The surface this binder covers combines an exposed strand edge, a patch of aromatic and methionine side chains, and a helix with its adjoining loop. It belongs to an HTH araC/xylS-type domain-containing protein from Bacillota.

Target sequence: MDGYTFNIEKPLLLQMTGKFASPAPDWVHMNRILMDYELFVQTKGRLYIADDREEHVLEEGDFLLMPPRTKQFGYKESDCSFYWLHFTSEEPSCMIPIRDYQPVQHHIFIPHKGRLRGMDKIVIMMKQLQDSLRSYQDSTLGNYMATTILCELYHQSYAADNVSGKKLKQLQLYNDIVDYINWNRFEAVKVSEIADYFGYNSKYLSHLFASVSGVTLKQYIVQQKMEAAAFLLTDTNQTVQEIAMQLGYHDSQHFMKSFKQITHLTPTDFRNAAANRLLYYK

Starting 90-residue minibinder: GVSEEQIRKAREAAEIVVDEFYMFSGKDIEFELELLEAVELDEEGERVRFIFYMRDEDGNIAPVTVIRAPDYTEAWIFLGGVEVIMIFRH

Computed backbone of the complex, before any changes:
Amino acid sequence: MDGYTFNIEKPLLLQMTGKFASPAPDWVHMNRILMDYELFVQTKGRLYIADDREEHVLEEGDFLLMPPRTKQFGYKESDCSFYWLHFTSEEPSCMIPIRDYQPVQHHIFIPHKGRLRGMDKIVIMMKQLQDSLRSYQDSTLGNYMATTILCELYHQSYAADNVSGKKLKQLQLYNDIVDYINWNRFEAVKVSEIADYFGYNSKYLSHLFASVSGVTLKQYIVQQKMEAAAFLLTDTNQTVQEIAMQLGYHDSQHFMKSFKQITHLTPTDFRNAAANRLLYYK
Amino acid sequence: GVSEEQIRKAREAAEIVVDEFYMFSGKDIEFELELLEAVELDEEGERVRFIFYMRDEDGNIAPVTVIRAPDYTEAWIFLGGVEVIMIFRH
Repeated sequence: MDGYTFNIEKPLLLQMTGKFASPAPDWVHMNRILMDYELFVQTKGRLYIADDREEHVLEEGDFLLMPPRTKQFGYKESDCSFYWLHFTSEEPSCMIPIRDYQPVQHHIFIPHKGRLRGMDKIVIMMKQLQDSLRSYQDSTLGNYMATTILCELYHQSYAADNVSGKKLKQLQLYNDIVDYINWNRFEAVKVSEIADYFGYNSKYLSHLFASVSGVTLKQYIVQQKMEAAAFLLTDTNQTVQEIAMQLGYHDSQHFMKSFKQITHLTPTDFRNAAANRLLYYK
Repeated sequence: GVSEEQIRKAREAAEIVVDEFYMFSGKDIEFELELLEAVELDEEGERVRFIFYMRDEDGNIAPVTVIRAPDYTEAWIFLGGVEVIMIFRH
């Protein structure tokens, strides 16, 4: 998918704007060659409009941005409503593939076509632009308001898909790691085994885990092992040494130190305290 | 006062915005514009509001507002839930 970059350090220049509702079910969009950029925001029904590249179908919540020199025409009867605006940019704009775009300070990227997450917000902004133009007759204000609408479109379309999607993938990986540890909680689970299982290096995975949870992956594993140990101490007759070996500790003294650090009791004291529930109430 | 040249330029802008309005609707309709008001908006007379009475051959009636300033002209029409606002920089 291709799109357009705009430097917004200076405002875009608004040329015209409006609201359209088809006068009859058999209406077809006129033919013309654009002298500026035109943004369509579809609000009702379907718009069948073509440019130099393809025939589009715009449904409620879709947007379309056509560049200058586009030969635009309707190719099918369209019973619909949409908001629209025309603008120019003082600096040249380049069409680039979405895969080549990197976020740059003072720049926005607007896909040629897409779907809005919050159409109602865009429509309110379009109405406010129109009201401000009529009420204040201030073309500079109009330029900034139109620019703000394009910024909102950017955040609803490209930025939402690329920024929020990365965070969602990171959260999914975090949850998958937690599930893996919980499934294996009574076994000797290592950071290296988890990293290999998910196809990542250990440092990356530990940093990712910490960024989501606030603790490192290693710290989390130790905590889960101590919870598993607490369960084994109360529900089995295993020795402290047997429990340590089961959870991957080759040195039972290291296990006991970690257990006391986390639970504030030695393994033996923890087992005895669990057998005597009155200790917890005193 | 408002000069005849300013009125002529305001009428041109009003005609353009009405033409755009009807082009979107796909209608080939004759219309008339009658100047109703020309009011200076500042003490210097540099900003002027014009209101035209538009009547088309089907009997539709709408005001067409034109604002002329030193560096731009703004014109708009709103009729039947359809709005067109245009800005002409000069």

All structures and binding effects here are computed, so experiments might show something different. Each mutant is made from the template, the best design so far, and a substitution is carried forward only if it improves predicted binding.

How does Ile67Phe change affinity for the target?

Prediction: It probably raises it. On binder strand 3, both side chains rest against target Gln137, although binder Trp76 loses its contact with that residue. The larger ring may cover the glutamine better, but the contacts alone do not explain the gain. Phe67 joins the template.

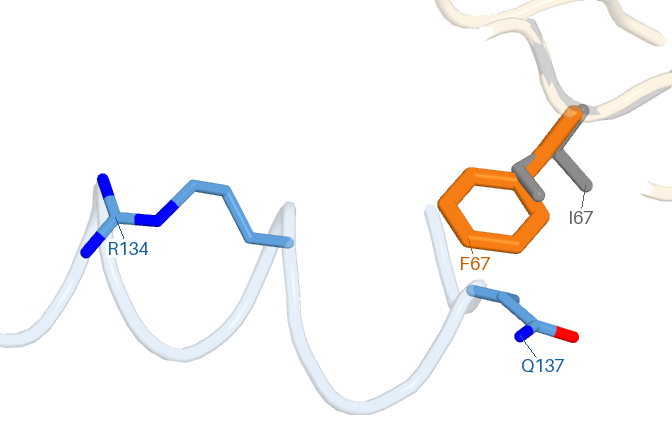
Ile67Phe, with the old side chain in gray, the new one in orange, and target Arg134 and Gln137 in blue. In every panel, a dashed line is a polar contact in that particular model; a bond that most other predictions lack is treated as absent in the text.

What is the binding outcome of Glu20Asp?

Prediction: A large reduction. Glu20, in binder helix 1, lies against target Met16 and forms a salt bridge with target Arg32. The mutant cannot be placed reliably on the target, so its contacts are unknown. Aspartate keeps the charge but, one carbon shorter, may lack the reach.

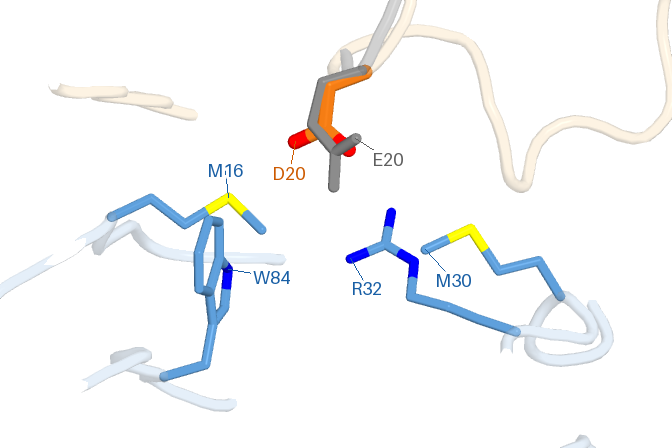
Glu20Asp, laid onto the template's pose, with target Met16, Met30, Arg32 and Trp84.

Is Glu83Trp likely to be harmful to binding?

Prediction: Yes, likely harmful. Glu83, on binder strand 5, touches target Gln130 and forms a salt bridge with Arg134. Tryptophan keeps the backbone hydrogen bond to target Lys19 and spreads over Thr17, Gly18, Lys19, Tyr83 and Gln130. The added packing apparently cannot repay the lost charge pair.

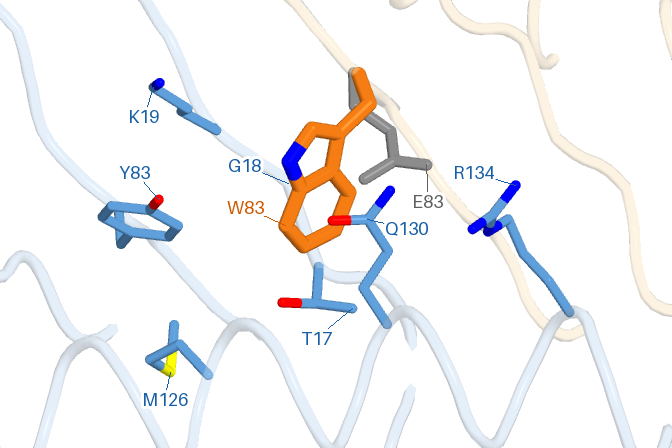
Glu83Trp with target Thr17, Lys19, Tyr83, Gln130 and Arg134.

Is Ile87Leu expected to enhance or reduce affinity?

Prediction: Neither. This strand 5 position keeps its backbone hydrogen bond to target Gln15, while its side chain trades target Leu14 for Leu133 and Ser139. One hydrophobic fit seems as good as the other, and Ile87 stays.

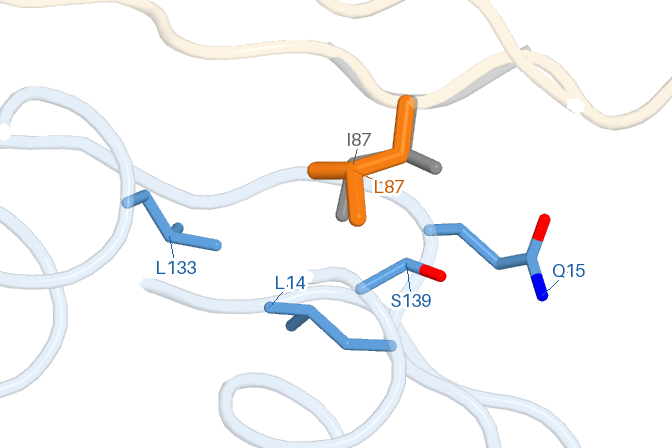
Ile87Leu with target Leu14, Gln15, Leu133 and Ser139.

Rank Glu83Asp against the template: which binds more strongly?

Prediction: They look equivalent. Aspartate gives up the contact with target Gln130 but keeps the backbone bond to Lys19 and the salt bridge with Arg134. Set beside the tryptophan mutant, this suggests that charge matters more than size here.

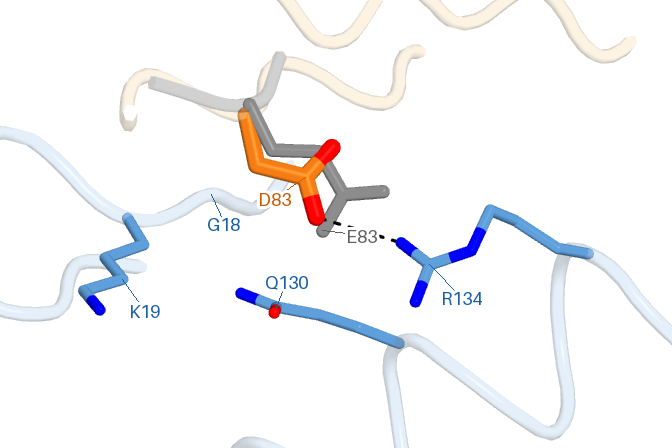
Glu83Asp with target Gly18, Lys19, Gln130 and Arg134.

Is binding lower or higher after Tyr72Lys?

Prediction: Essentially the same. Tyr72, on binder strand 4, hydrogen-bonds to the backbone of target Gln137 and Asp138 and leans on Ser139. Lysine keeps all but the Asp138 bond. Nearby, binder Glu74 shifts from target Leu133 to Gln137, and binder Trp76 and Ile87 pick up Gln137 and Ser139 respectively, with no apparent net benefit.

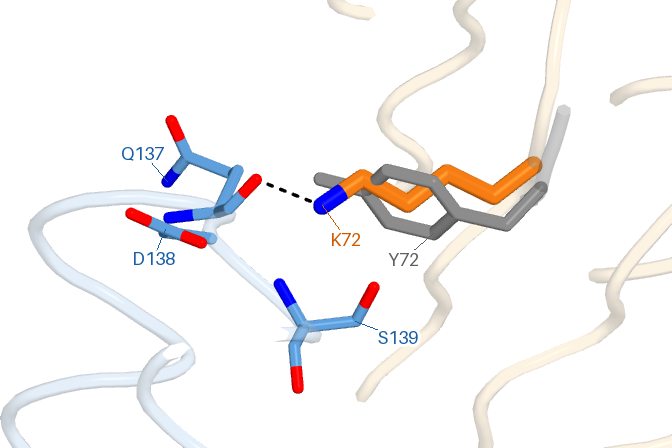
Tyr72Lys with target Gln137, Asp138 and Ser139.

How does Ile87Thr change affinity for the target?

Prediction: It probably lowers it. Threonine keeps the strand pairing with target Gln15 and adds hydrogen bonds to the backbone of Leu14 and Gln15, but no longer packs against Leu14. Polar groups must shed water to form such bonds, so these may be worth less than the hydrophobic contact they replace.

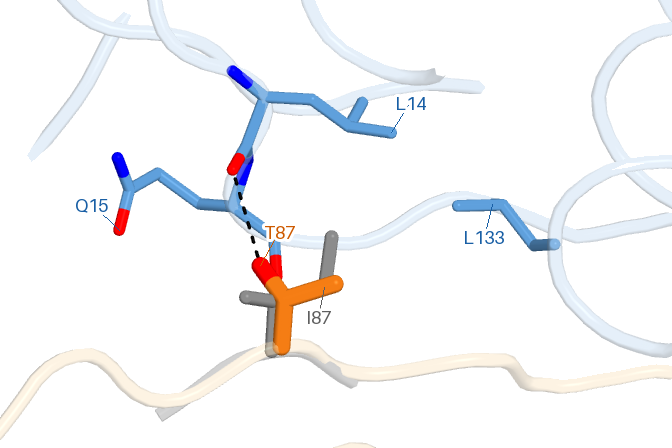
Ile87Thr with target Leu14, Gln15 and Leu133.

What is the binding outcome of Phe24His?

Prediction: No meaningful shift. Phe24, in binder helix 1, nestles among target Phe20, Met30, Phe82 and Trp84, and its backbone hydrogen-bonds to Trp27. Histidine loses only Phe82, so a smaller flat ring seems able to do much the same job.

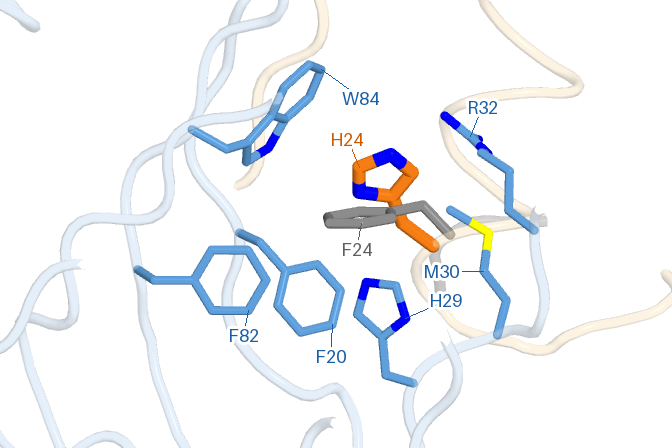
Phe24His with target Phe20, Met30, Phe82 and Trp84.

Is Glu74Asp likely to be harmful to binding?

Prediction: Yes, likely very harmful. Glu74, on binder strand 4, rests on target Leu133, whereas aspartate only grazes Leu133 and Gln137. Binder Tyr72 gains target Gln137 and binder Ile87 gains Leu133, while binder Phe24 loses Met30. The shorter side chain may hold a charge near the interface while offering little packing, though the contacts do not fully explain so large a drop.

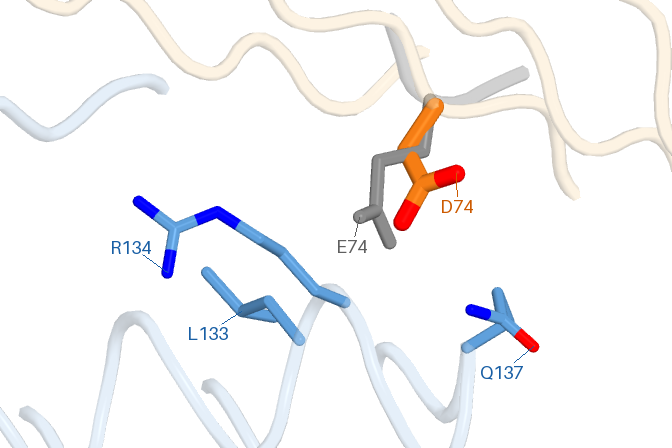
Glu74Asp with target Leu133, Arg134 and Gln137.

Is Tyr72Thr expected to enhance or reduce affinity?

Prediction: Neither. Threonine loses both hydrogen bonds to the target backbone at Gln137 and Asp138 and only brushes Ser139, which binder Ile87 now contacts. Those bonds appear to contribute little.

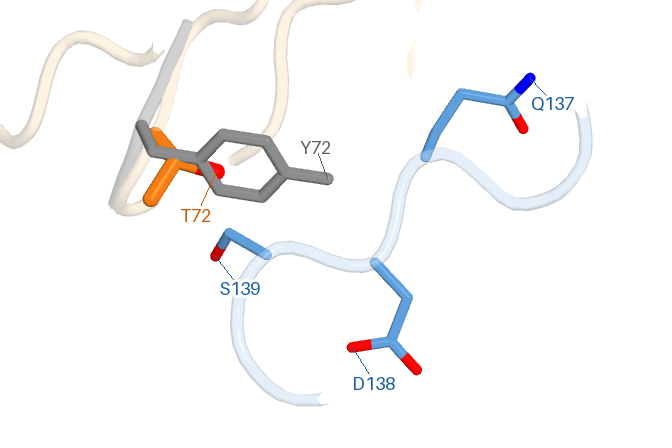
Tyr72Thr with target Gln137, Asp138 and Ser139.

Rank Ser25Leu against the template: which binds more strongly?

Prediction: The mutant appears stronger. Ser25, in binder helix 1, scarcely reaches target Phe20, Pro23 and Trp27. Leucine settles against Phe20 and Pro23, plausibly burying nonpolar surface that the small, polar serine leaves open. The template now carries Phe67 and Leu25.

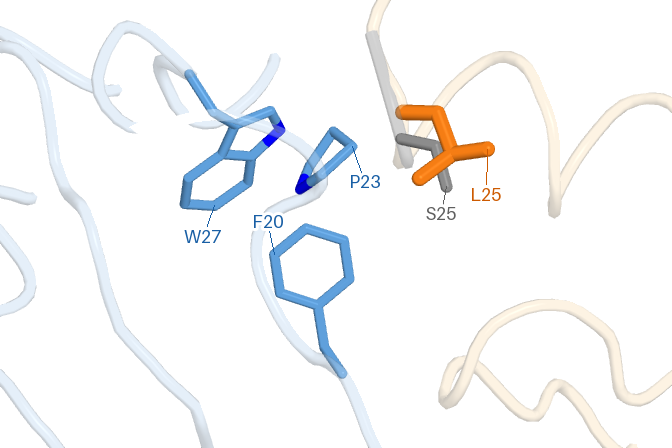
Ser25Leu with target Phe20, Pro23 and Trp27.

Is binding lower or higher after Ile85Gln?

Prediction: Much lower. Ile85, in the middle of binder strand 5, pairs its backbone with target Thr17 and fits its side chain among Thr17, Gln130 and Leu133. No trustworthy bound structure emerges for the mutant. A flexible, polar amide is probably a poor substitute for a branched hydrocarbon that favors strands.

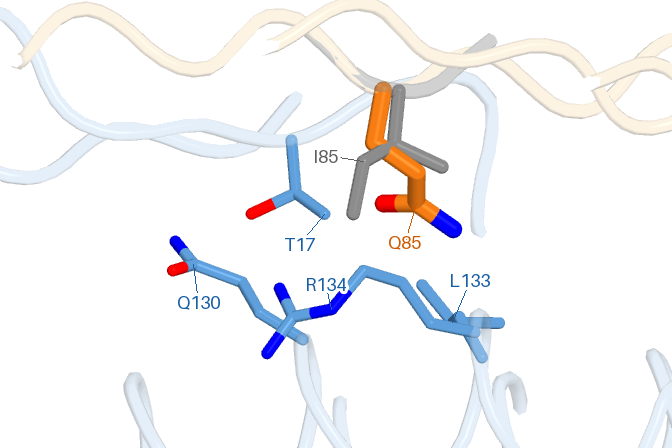
Ile85Gln, laid onto the template's pose, with target Thr17, Gln130, Leu133 and Arg134.

How does Ile87His change affinity for the target?

Prediction: It probably lowers it. The backbone bond to target Gln15 survives, but the side chain leaves Leu14 for Ser139. Like threonine, histidine packs against neither target Leu14 nor Leu133, suggesting that this position needs nonpolar contact with one of them.

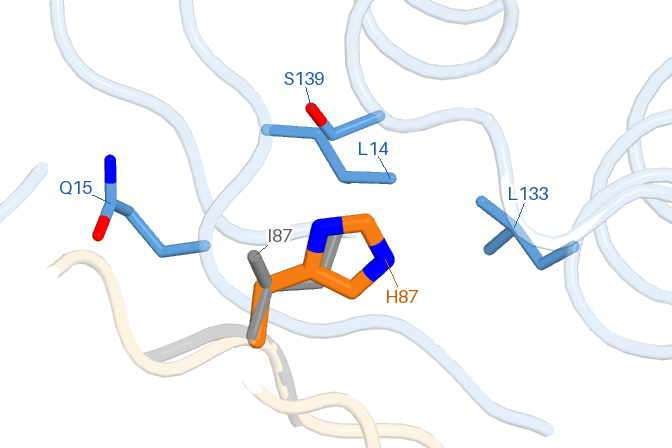
Ile87His with target Leu14, Gln15, Leu133 and Ser139.

What is the binding outcome of Phe24Tyr?

Prediction: No meaningful shift. Tyrosine retains the contacts with target Phe20, Met30 and Trp84 and the backbone bond to Trp27. It loses Phe82 and gains a hydrogen bond to Glu38. As with histidine, the shared ring packing seems to be what counts.

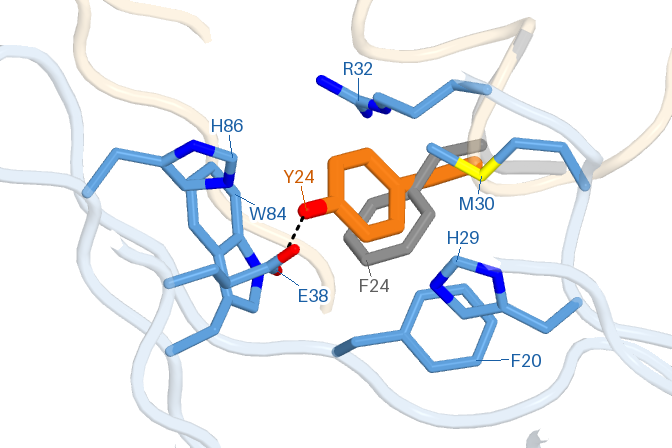
Phe24Tyr with target Phe20, Met30, Glu38 and Trp84.

Is Glu74Ile likely to be harmful to binding?

Prediction: No, likely beneficial. Isoleucine packs against target Gln137 in place of Leu133, and binder Tyr72 and Trp76 also close in on Gln137. An uncharged, strand-favoring side chain may seat this target loop better than either acid does. Ile74 joins Phe67 and Leu25 in the template.

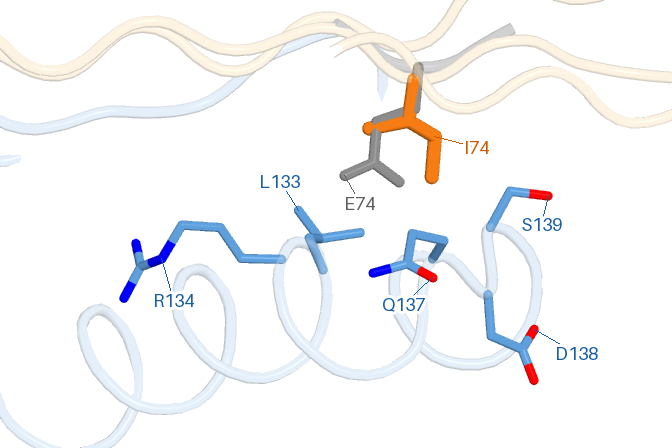
Glu74Ile with target Leu133, Arg134, Gln137, Asp138 and Ser139.

Is Gly81Asn expected to enhance or reduce affinity?

Prediction: Neither. Gly81, in a binder loop, only skims target Lys19 and Ala21. Asparagine forms a backbone-to-backbone hydrogen bond with Ala21, but binder Val82 loses its contact with the same residue. The two changes may cancel.

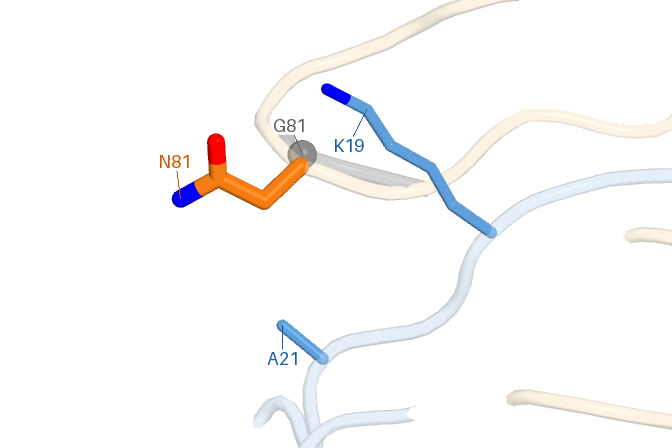
Gly81Asn with target Lys19 and Ala21.

Rank Glu83Lys against the template: which binds more strongly?

Prediction: The template appears stronger. Lysine keeps the backbone bond to target Lys19 and lies against that residue, but loses both the packing and the salt bridge with Arg134. Binder Phe78 gains contact with Arg134, and at target Ala21 a backbone bond from binder Gly81 replaces packing by Val82. The likely cost is trading a charge pair for a positive charge near two basic target residues.

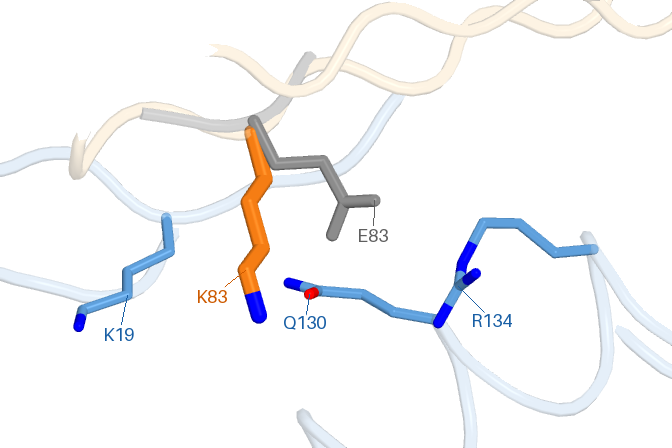
Glu83Lys with target Lys19, Gln130 and Arg134.

The best design overall combines Ser25Leu, Ile67Phe and Glu74Ile. Its interface is modelled with confidence, and its predicted binding is far better than that of the start.

Final sequence: GVSEEQIRKAREAAEIVVDEFYMFLGKDIEFELELLEAVELDEEGERVRFIFYMRDEDGNIAPVTVFRAPDYTIAWIFLGGVEVIMIFRH

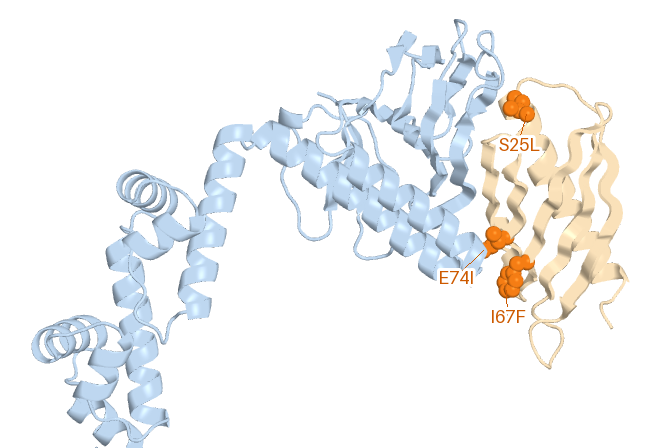
The final complex, with the target in pale blue, the binder in pale orange, and the side chains that differ from the start as orange spheres.

The predictions favor a binder strand whose positions 83, 85 and 87 pair with the backbone of target Lys19, Thr17 and Gln15. Along it, they prefer an acid of either length at 83 to meet target Arg134, isoleucine at 85, and isoleucine or leucine at 87. In the binder helix, they favor glutamate at 20 to reach target Arg32, a flat ring at 24 for the aromatic patch, and leucine at 25 beside target Pro23. Around target Gln137, they favor phenylalanine at binder position 67 and isoleucine at 74, while positions 72 and 81 tolerate the substitutions tried.

The binder changes to avoid, on these predictions, are aspartate at 20 or 74, polar side chains at 85 or 87, and loss of the negative charge at 83, even in exchange for more contacts.